# Side-chain variants of a nanobody against a GntR family regulator

The nanobody covers a surface of loops, helices and a short stretch of strand on its target, a GntR family transcriptional regulator from Actinomycetes. This surface mixes aromatic and aliphatic side chains with arginines and exposed backbone groups.

Target sequence: MPTTAQETQPGRPLREEVRDALRNRIFEGHYAPGTRLIERDLANEFNVSRLPVREALRMLRQEGLVTERATRGSVVAALSEKDVRDLFDVRESLEVLACRLAAERATPADLRRLAGLLDEASAALARGALREAQRANSEFHDTVGQIADNDFLRSALEPLQGRMHWLFRHATDLPELIQEHRELFEAIASGDPDRAAARSAQHISKYRSQFPATGTAPSQGTP

Starting nanobody sequence: EVQLVESGGGLVQPGRSLTLSCAASGFFVLLNTMGWYRQAPGKQRELVAAILDEETKYADSVKGRFTISRDNAKNSIYLQMNSLRPEDTALYYCALSKFLDVDLGEEDYDYWGQGTQVTVSS

Folding the sequences together gives this model.
Amino acid sequence: MPTTAQETQPGRPLREEVRDALRNRIFEGHYAPGTRLIERDLANEFNVSRLPVREALRMLRQEGLVTERATRGSVVAALSEKDVRDLFDVRESLEVLACRLAAERATPADLRRLAGLLDEASAALARGALREAQRANSEFHDTVGQIADNDFLRSALEPLQGRMHWLFRHATDLPELIQEHRELFEAIASGDPDRAAARSAQHISKYRSQFPATGTAPSQGTP
Amino acid sequence: EVQLVESGGGLVQPGRSLTLSCAASGFFVLLNTMGWYRQAPGKQRELVAAILDEETKYADSVKGRFTISRDNAKNSIYLQMNSLRPEDTALYYCALSKFLDVDLGEEDYDYWGQGTQVTVSS
């Protein structure tokens, strides 16, 4: 059964519903990078007028998932080597902070929620439901960000989430990723912010290593 | 800066083999559609092979003789050309497209190398 990103909420602007649906289709590979996203076709597909589609596409451009082509259209964005490097630089700094704050701020209910997501991911993997497993892993990261309880951090992370999810589809041995998330969960559950930060940095470094620099010296600058 | 640098071309006798390589920078070959094109003198440039992830496509004239492959660690693609024929003589180009589809037309490839010459003659 296909899973949409979220069930719709009463009162949400239609542009946000369309934006979320399009983001999930991009993330899941339904719309490949370079695909033209034509307002009329999308409006027909979603059974809405063109205005909420236009606004959703503008929001996705702000998120970096869509770019404008000279042919007068929105196109699903591709990621250059530099884009991937820049994304990891920013995401690493923010994720380490999120994990530190989560270790300080998690309640017992928060920890049960995180553990539940890991159990969902493992169960989905055991059934061969790889998309379900990937979704549960992505929700684990989002939930850590929520537990960190820092609105500026959340706002800084939101525009990066779609592109990072896209990268993870191409890079990751999923059983290993789930195990790393369990180790990160244990660090957060310990309540030790320095341990959580260190584990997070190790985790992100492993992801980054799957995208090695080509042709030039690495630009990694911080010890 | 995006660069595609082909190598491995040369003069070979019919029936022999040759391996072309293309080193890419600026984009990951893992995340993009890659293709080999060729242009014989006086002819239009034509697709030889394309690869995206595990999916490949070949021109009918080379099926069974040529194989496209990818090495993600070296950010490179290769074209193994076996049982070469005089009609395979051409300038061979590496190309990269931001569109993720092996069934692309030539106009959908965004970056091109300078080409490497393959000459098959006795």

All structures and changes in binding described here come from computational assessment of predicted interfaces, and none is measured. Residues are numbered sequentially along each chain, without an antibody numbering scheme.

At the start, the binder's CDR1 loop lies against target Leu79 to Val84, Leu167, His170, Phe211 and Pro212. Its CDR3 loop reaches target Pro33, Arg69, Val75, Ala78 and Trp166. Each trial mutates the best design so far and is compared with it.

## 1. Lys98Pro + Leu100Tyr

In CDR3, Lys98 rests against target Ala78, and Leu100 against target Pro33 and Trp166. With both mutations the modelled interaction gets stronger, and they are carried forward. Pro98 only grazes the target, while Tyr100 keeps the Trp166 contact and hydrogen bonds to target His170. A ring with a polar tip plausibly suits these neighbours, although the two mutations are not separated here.

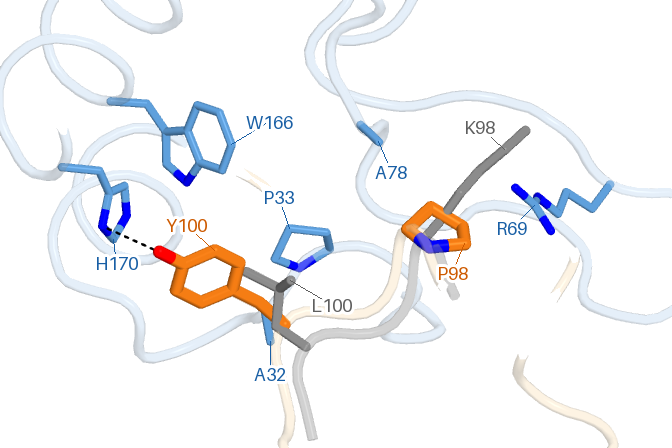
Leu100Tyr and Lys98Pro, with old side chains in gray, new ones in orange, and target residues including Ala78, Trp166 and His170 in blue. In every panel, a dashed line is a polar contact in that particular model; only those that persist from model to model count as bonds in the text.

## 2. Phe27Tyr

Phe27 of CDR1 lies on target Leu79 and Ser80. Adding a hydroxyl leaves predicted binding about the same, so phenylalanine stays. Tyr27 keeps both contacts and also reaches target Ala78, but its hydroxyl finds no hydrogen-bond partner on the target. The shared ring probably does the work.

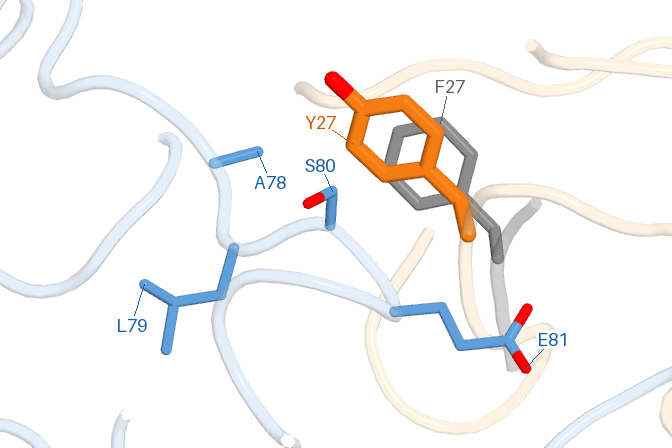
Phe27Tyr beside target Ala78, Leu79, Ser80 and Glu81.

## 3. Phe99Ile

In the best design so far, Phe99 of CDR3 contacts target Arg72. The isoleucine variant outperforms that design in silico and replaces it. Ile99 touches both Arg69 and Arg72 of the target. Binder Glu107 now meets target Thr71, and the backbone of binder Asp108 hydrogen bonds to Arg69. The smaller, branched side chain may let the loop settle closer.

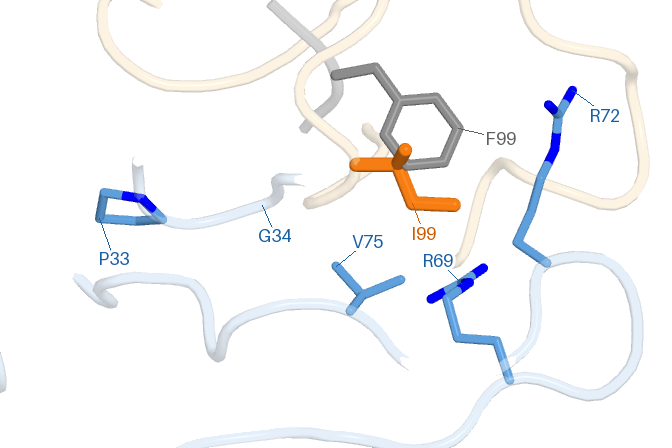
Phe99Ile among target Arg69, Arg72 and Val75.

## 4. Leu31Val

Leu31 of CDR1 sits among target Trp166, Leu167, His170 and Phe211. Shortening it is predicted to weaken binding, and leucine is retained. Val31 reaches only Trp166. Valine is also hydrophobic, but appears too short to fill this largely nonpolar site.

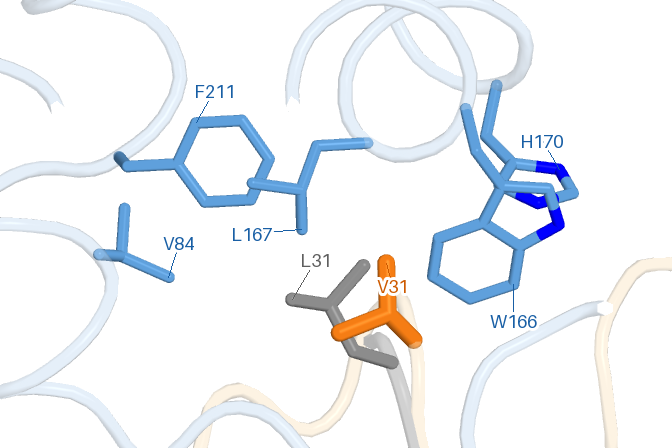
Leu31Val with target Trp166, Leu167, His170 and Phe211.

## 5. Phe27Asp + Asp108Tyr

Binder Phe27 covers target Leu79 and Ser80. Asp108 of CDR3 forms a salt bridge with target Arg72 and hydrogen bonds to Thr71 and, through its own backbone, Arg69. The variant underperforms severely in silico and is dropped. It cannot be placed reliably on the target, so its contacts are unknown. Replacing a packing ring with a charge, removing the arginine's acidic partner, or both could be responsible.

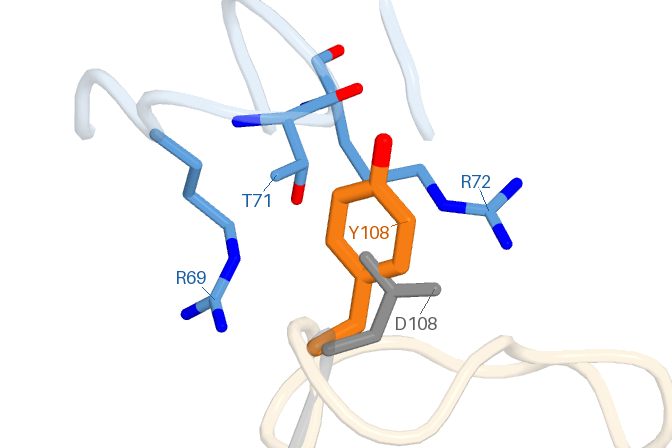
Asp108Tyr laid onto the earlier design's pose, near target Arg69, Thr71 and Arg72.

## 6. Phe28Trp + Glu107Thr

Phe28 of CDR1 nestles among target Glu81, Val84, Phe211 and Pro212, and Glu107 of CDR3 touches target Thr71. The modelled interaction gets weaker, so neither mutation is kept. Trp28 holds most of the old packing, reaches target Thr214 and hydrogen bonds to the Pro212 backbone, while Thr107 nearly loses Thr71. That loss or the indole's bulk may outweigh the added contacts.

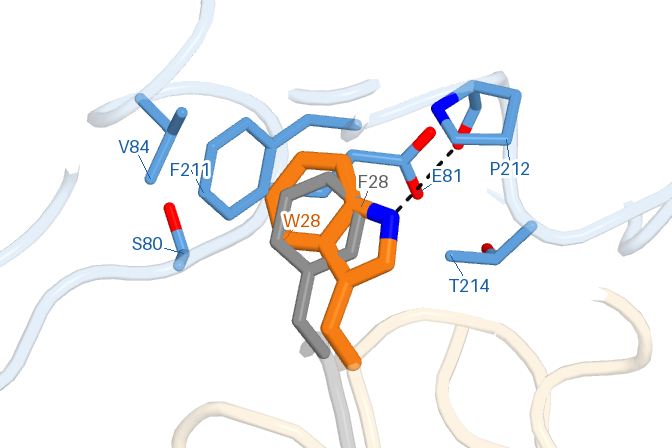
Phe28Trp among target Glu81, Val84, Phe211, Pro212 and Thr214.

## 7. Leu31Phe + Asp108Glu

Binder Leu31 contacts target Trp166, Leu167, His170 and Phe211, while binder Asp108 engages target Arg69, Thr71 and Arg72. Enlarging both is predicted to weaken binding, and the pair is set aside. Phe31 and Glu108 keep all these partners, and the salt bridge survives, so the contacts do not explain the decline.

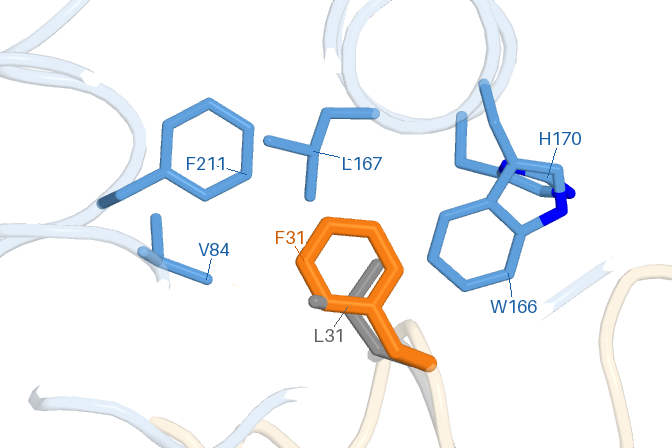
Leu31Phe beside target Trp166, Leu167, His170 and Phe211.

## 8. Phe28Lys + Asp110Glu

Binder Phe28 lies against target Glu81, Val84, Phe211 and Pro212, and Asp110 of CDR3 forms a salt bridge with target Arg69. The modelled interaction becomes far weaker, and the variant is discarded. No dependable binding geometry emerges. Lysine in a mostly nonpolar site seems the likelier cause, since Glu110 preserves the charge, but neither mutation is tested alone.

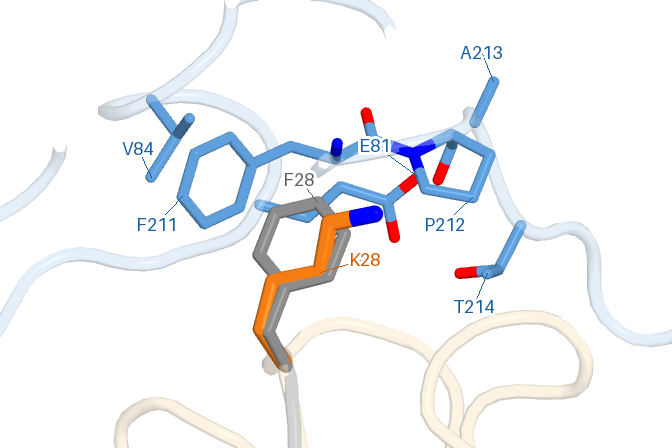
Phe28Lys superposed on the earlier design's pose, with target Glu81, Val84, Phe211 and Pro212.

## 9. Gly26Leu + Ile99Met

Gly26 of CDR1 hydrogen bonds through its backbone to target Glu81, and binder Ile99 leans on target Arg69 and Arg72. Together the mutations are predicted to weaken binding greatly, and neither is adopted. The binder's position becomes uncertain. Leucine may obstruct a close backbone approach that glycine allows, or flexible methionine may brace CDR3 less well.

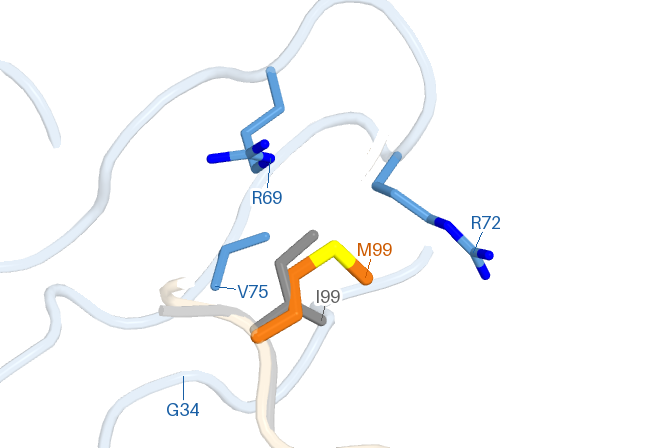
Ile99Met placed on the earlier design's pose, near target Arg69, Arg72 and Val75.

## 10. Phe27Ile

This mutation replaces the binder ring lying on target Leu79 and Ser80 with a branched aliphatic group. The variant underperforms in silico, so Phe27 remains. Ile27 only brushes target Leu79, Glu81 and Thr214, and binder framework residue Asn75 loses its contact with Thr214. Since tyrosine is tolerated here, a flat ring seems to matter more than hydrophobicity alone.

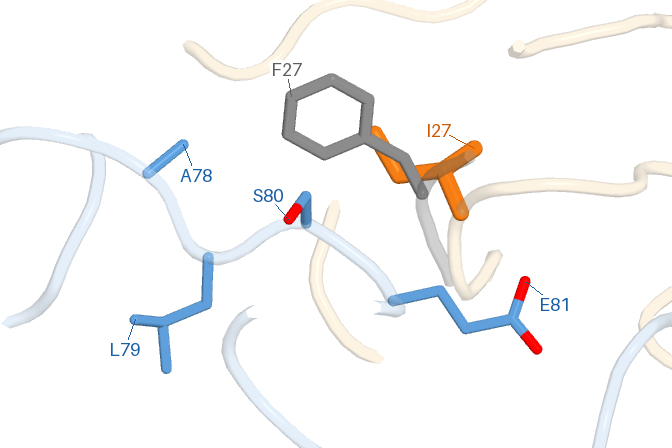
Phe27Ile next to target Ala78, Leu79, Ser80 and Glu81.

## 11. Leu30Met + Pro98Lys

Leu30 of CDR1 touches target His170 and Phe211, while binder Pro98 skims target Gly34, Arg69 and Ala78. The pair is predicted to strengthen binding and is carried forward. Met30 keeps leucine's partners, and Lys98, the starting residue, rests on Ala78 again. The gain could reflect that restored contact, a more adaptable fit by methionine, or both.

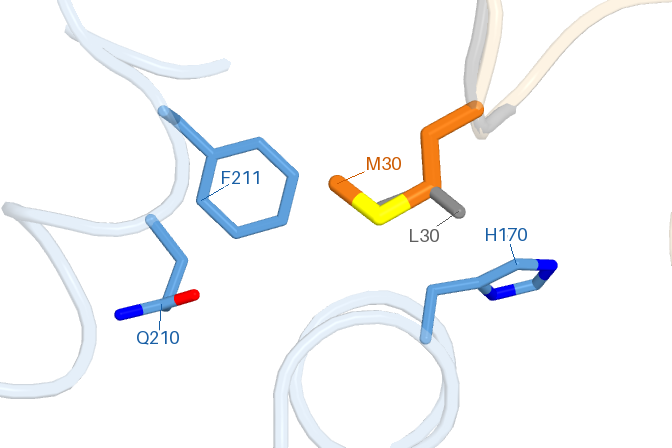
Leu30Met with target His170, Gln210 and Phe211.

## 12. Phe28Tyr + Asp108Ile

Binder Phe28 now contacts target Glu81, Val84, Phe211, Pro212 and Thr214, and binder Asp108 still bonds to target Arg69, Thr71 and Arg72. The modelled interaction weakens, and both mutations are left behind. Tyr28 keeps its packing and adds hydrogen bonds to the backbone of Phe211 and Pro212. Ile108 loses the Thr71 hydrogen bond and the Arg72 salt bridge. Those losses are the likelier cost, even though binder Glu107 pairs with Arg72 instead.

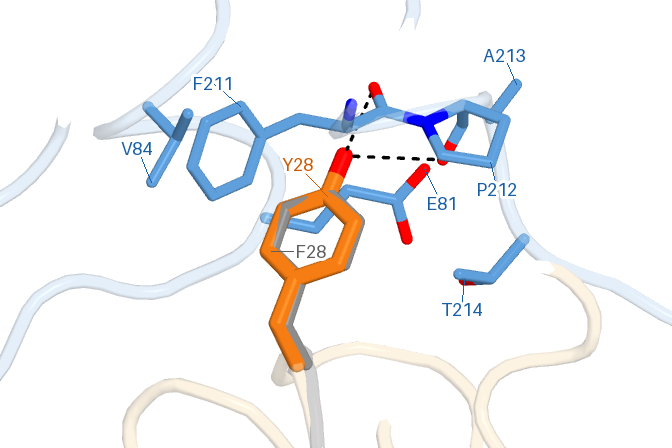
Phe28Tyr among target Glu81, Val84, Phe211, Pro212 and Thr214.

## 13. Phe27Tyr + Tyr100Trp

Binder Phe27 rests on target Leu79 and Ser80. Binder Tyr100 contacts target Gly34 and Trp166, with hydrogen bonds to the Gly34 backbone and to His170. This combination underperforms in silico and is not kept. Both new rings preserve the packing, but Trp100 touches His170 without bonding to it, and Asp53 of CDR2 also loses its hydrogen bond to that histidine. Because Phe27Tyr alone is neutral in an earlier background, these lost bonds are the probable cause.

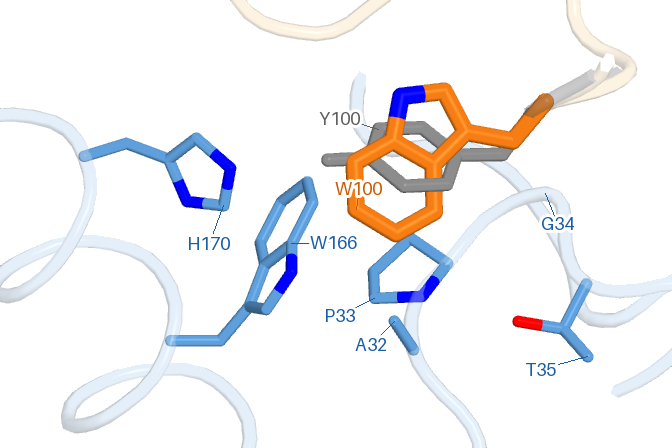
Tyr100Trp beside target Gly34, Trp166 and His170.

## 14. Asp103Glu

Asp103 of CDR3 makes only glancing contact with target Arg72. Lengthening it leaves the modelled interaction essentially unchanged, and aspartate stays. Glu103 is just as marginal a partner for Arg72, which suggests that this position contributes little.

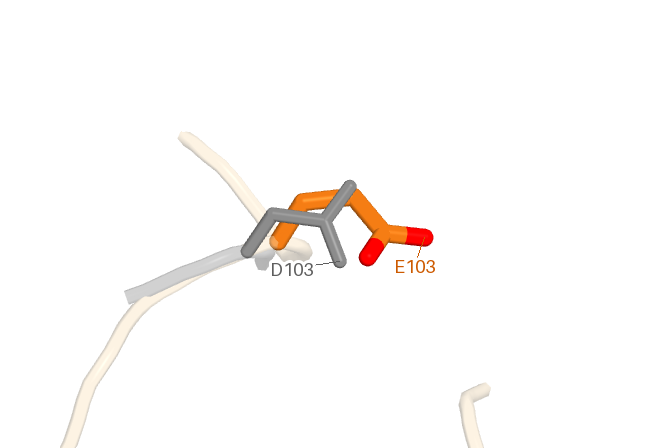
Asp103Glu, with no target residue close enough to be drawn.

## 15. Leu31Trp + Asp101Gln

Binder Leu31 is surrounded by target Trp166, Leu167, His170 and Phe211, whereas Asp101 of CDR3 has no lasting target contact. Binding is predicted to weaken sharply, and the variant is dropped. Its placement is too uncertain to assign contacts. Tryptophan probably overfills the leucine's site, although an indirect effect of Gln101 on CDR3 cannot be excluded.

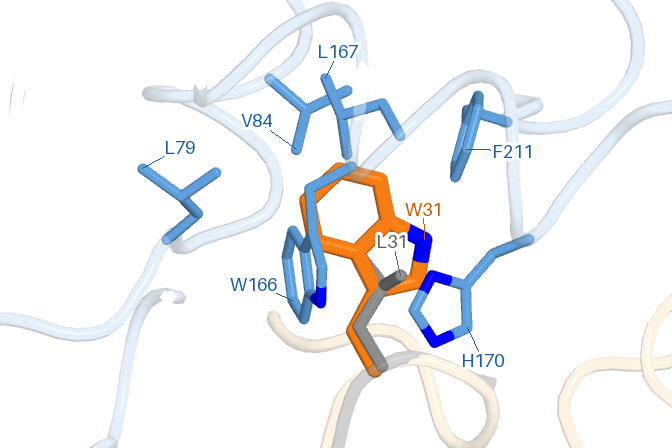
Leu31Trp overlaid on the earlier design's pose, with target Trp166, Leu167, His170 and Phe211.

## 16. Ile99Ala + Tyr100Val

Binder Ile99 now lies against target Arg36, Arg69, Arg72 and Val75, and its neighbour Tyr100 spans target Gly34, Trp166 and His170. With both shortened, the modelled interaction gets far weaker, and neither mutation is retained. Ala99 scarcely reaches Arg69, and Val100 keeps only its packing against Gly34. New contacts from binder Asp101, Glu107 and Asp108 apparently cannot replace the lost packing and hydrogen bonds.

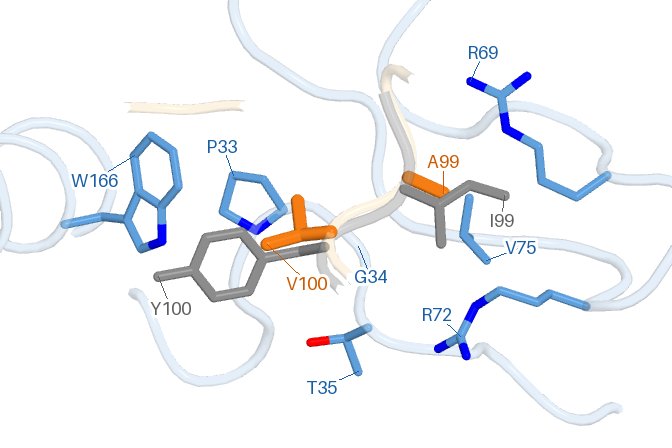
Tyr100Val and Ile99Ala near target Gly34, Arg69, Arg72, Val75 and Trp166.

## 17. Phe28Tyr + Met30Phe

Binder Phe28 sits among target Glu81, Val84, Phe211, Pro212 and Thr214, and binder Met30 meets target His170 and Phe211. The variant performs about equally in silico, so the best design so far stands. Both new residues keep these partners, and Tyr28 again hydrogen bonds to the target backbone, but binder Leu31 loses Phe211. Gains and losses may cancel, or each mutation may simply be tolerated.

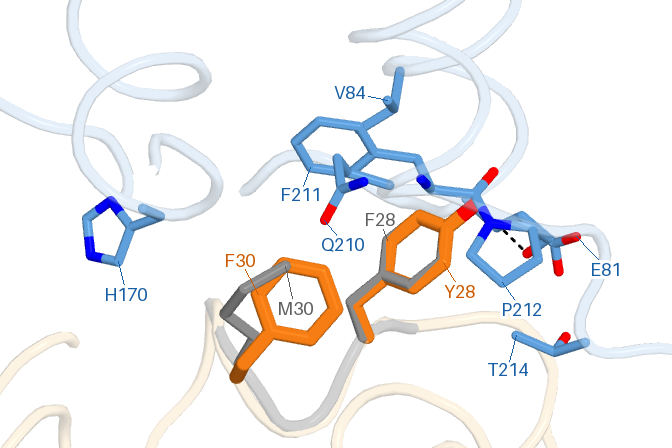
Phe28Tyr and Met30Phe with target Glu81, Val84, His170, Phe211 and Pro212.

## The final design and the target's preferences

The best design overall comes from trial 11. It differs from the start by Leu30Met + Phe99Ile + Leu100Tyr and far outperforms it in silico, with a confidently predicted interface.

Final nanobody sequence: EVQLVESGGGLVQPGRSLTLSCAASGFFVMLNTMGWYRQAPGKQRELVAAILDEETKYADSVKGRFTISRDNAKNSIYLQMNSLRPEDTALYYCALSKIYDVDLGEEDYDYWGQGTQVTVSS

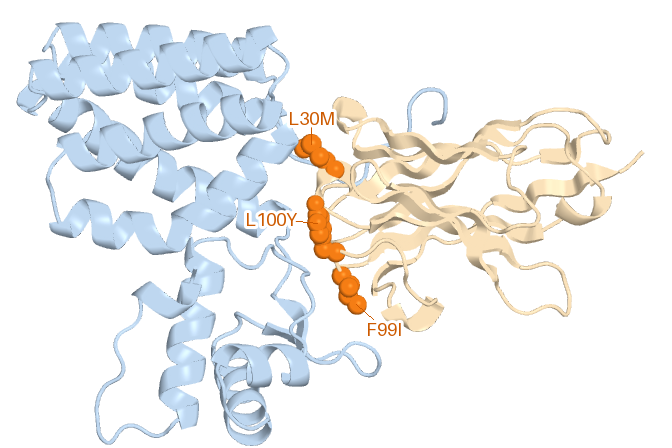
The whole final complex, with the target in pale blue, the binder in pale orange and the side chains that differ from the start as orange spheres.

In the binder's CDR1, the predictions favor an aromatic ring at position 27 against target Leu79 and Ser80, phenylalanine or possibly tyrosine at 28 against Val84, Phe211 and Pro212, and leucine at 31 beside Trp166 and Leu167. The best design also keeps Gly26, whose backbone bonds to target Glu81, and has the hydrophobic Met30 against target His170 and Phe211.

In CDR3, they favor isoleucine at 99 against the target's arginines, and tyrosine at 100, which combines packing against target Trp166 with a hydrogen bond to His170. Binder Lys98 rests on target Ala78, while aspartates at 108 and 110 pair with target Arg72 and Arg69, respectively.

Single mutations argue against shortening binder Leu31 or removing the ring at 27. Paired mutations, whose effects are harder to assign, also argue against a charge at 27 or 28, added bulk at 26 or 31, tryptophan at 28 or 100, small side chains at 99 and 100, and loss of the acid at 108.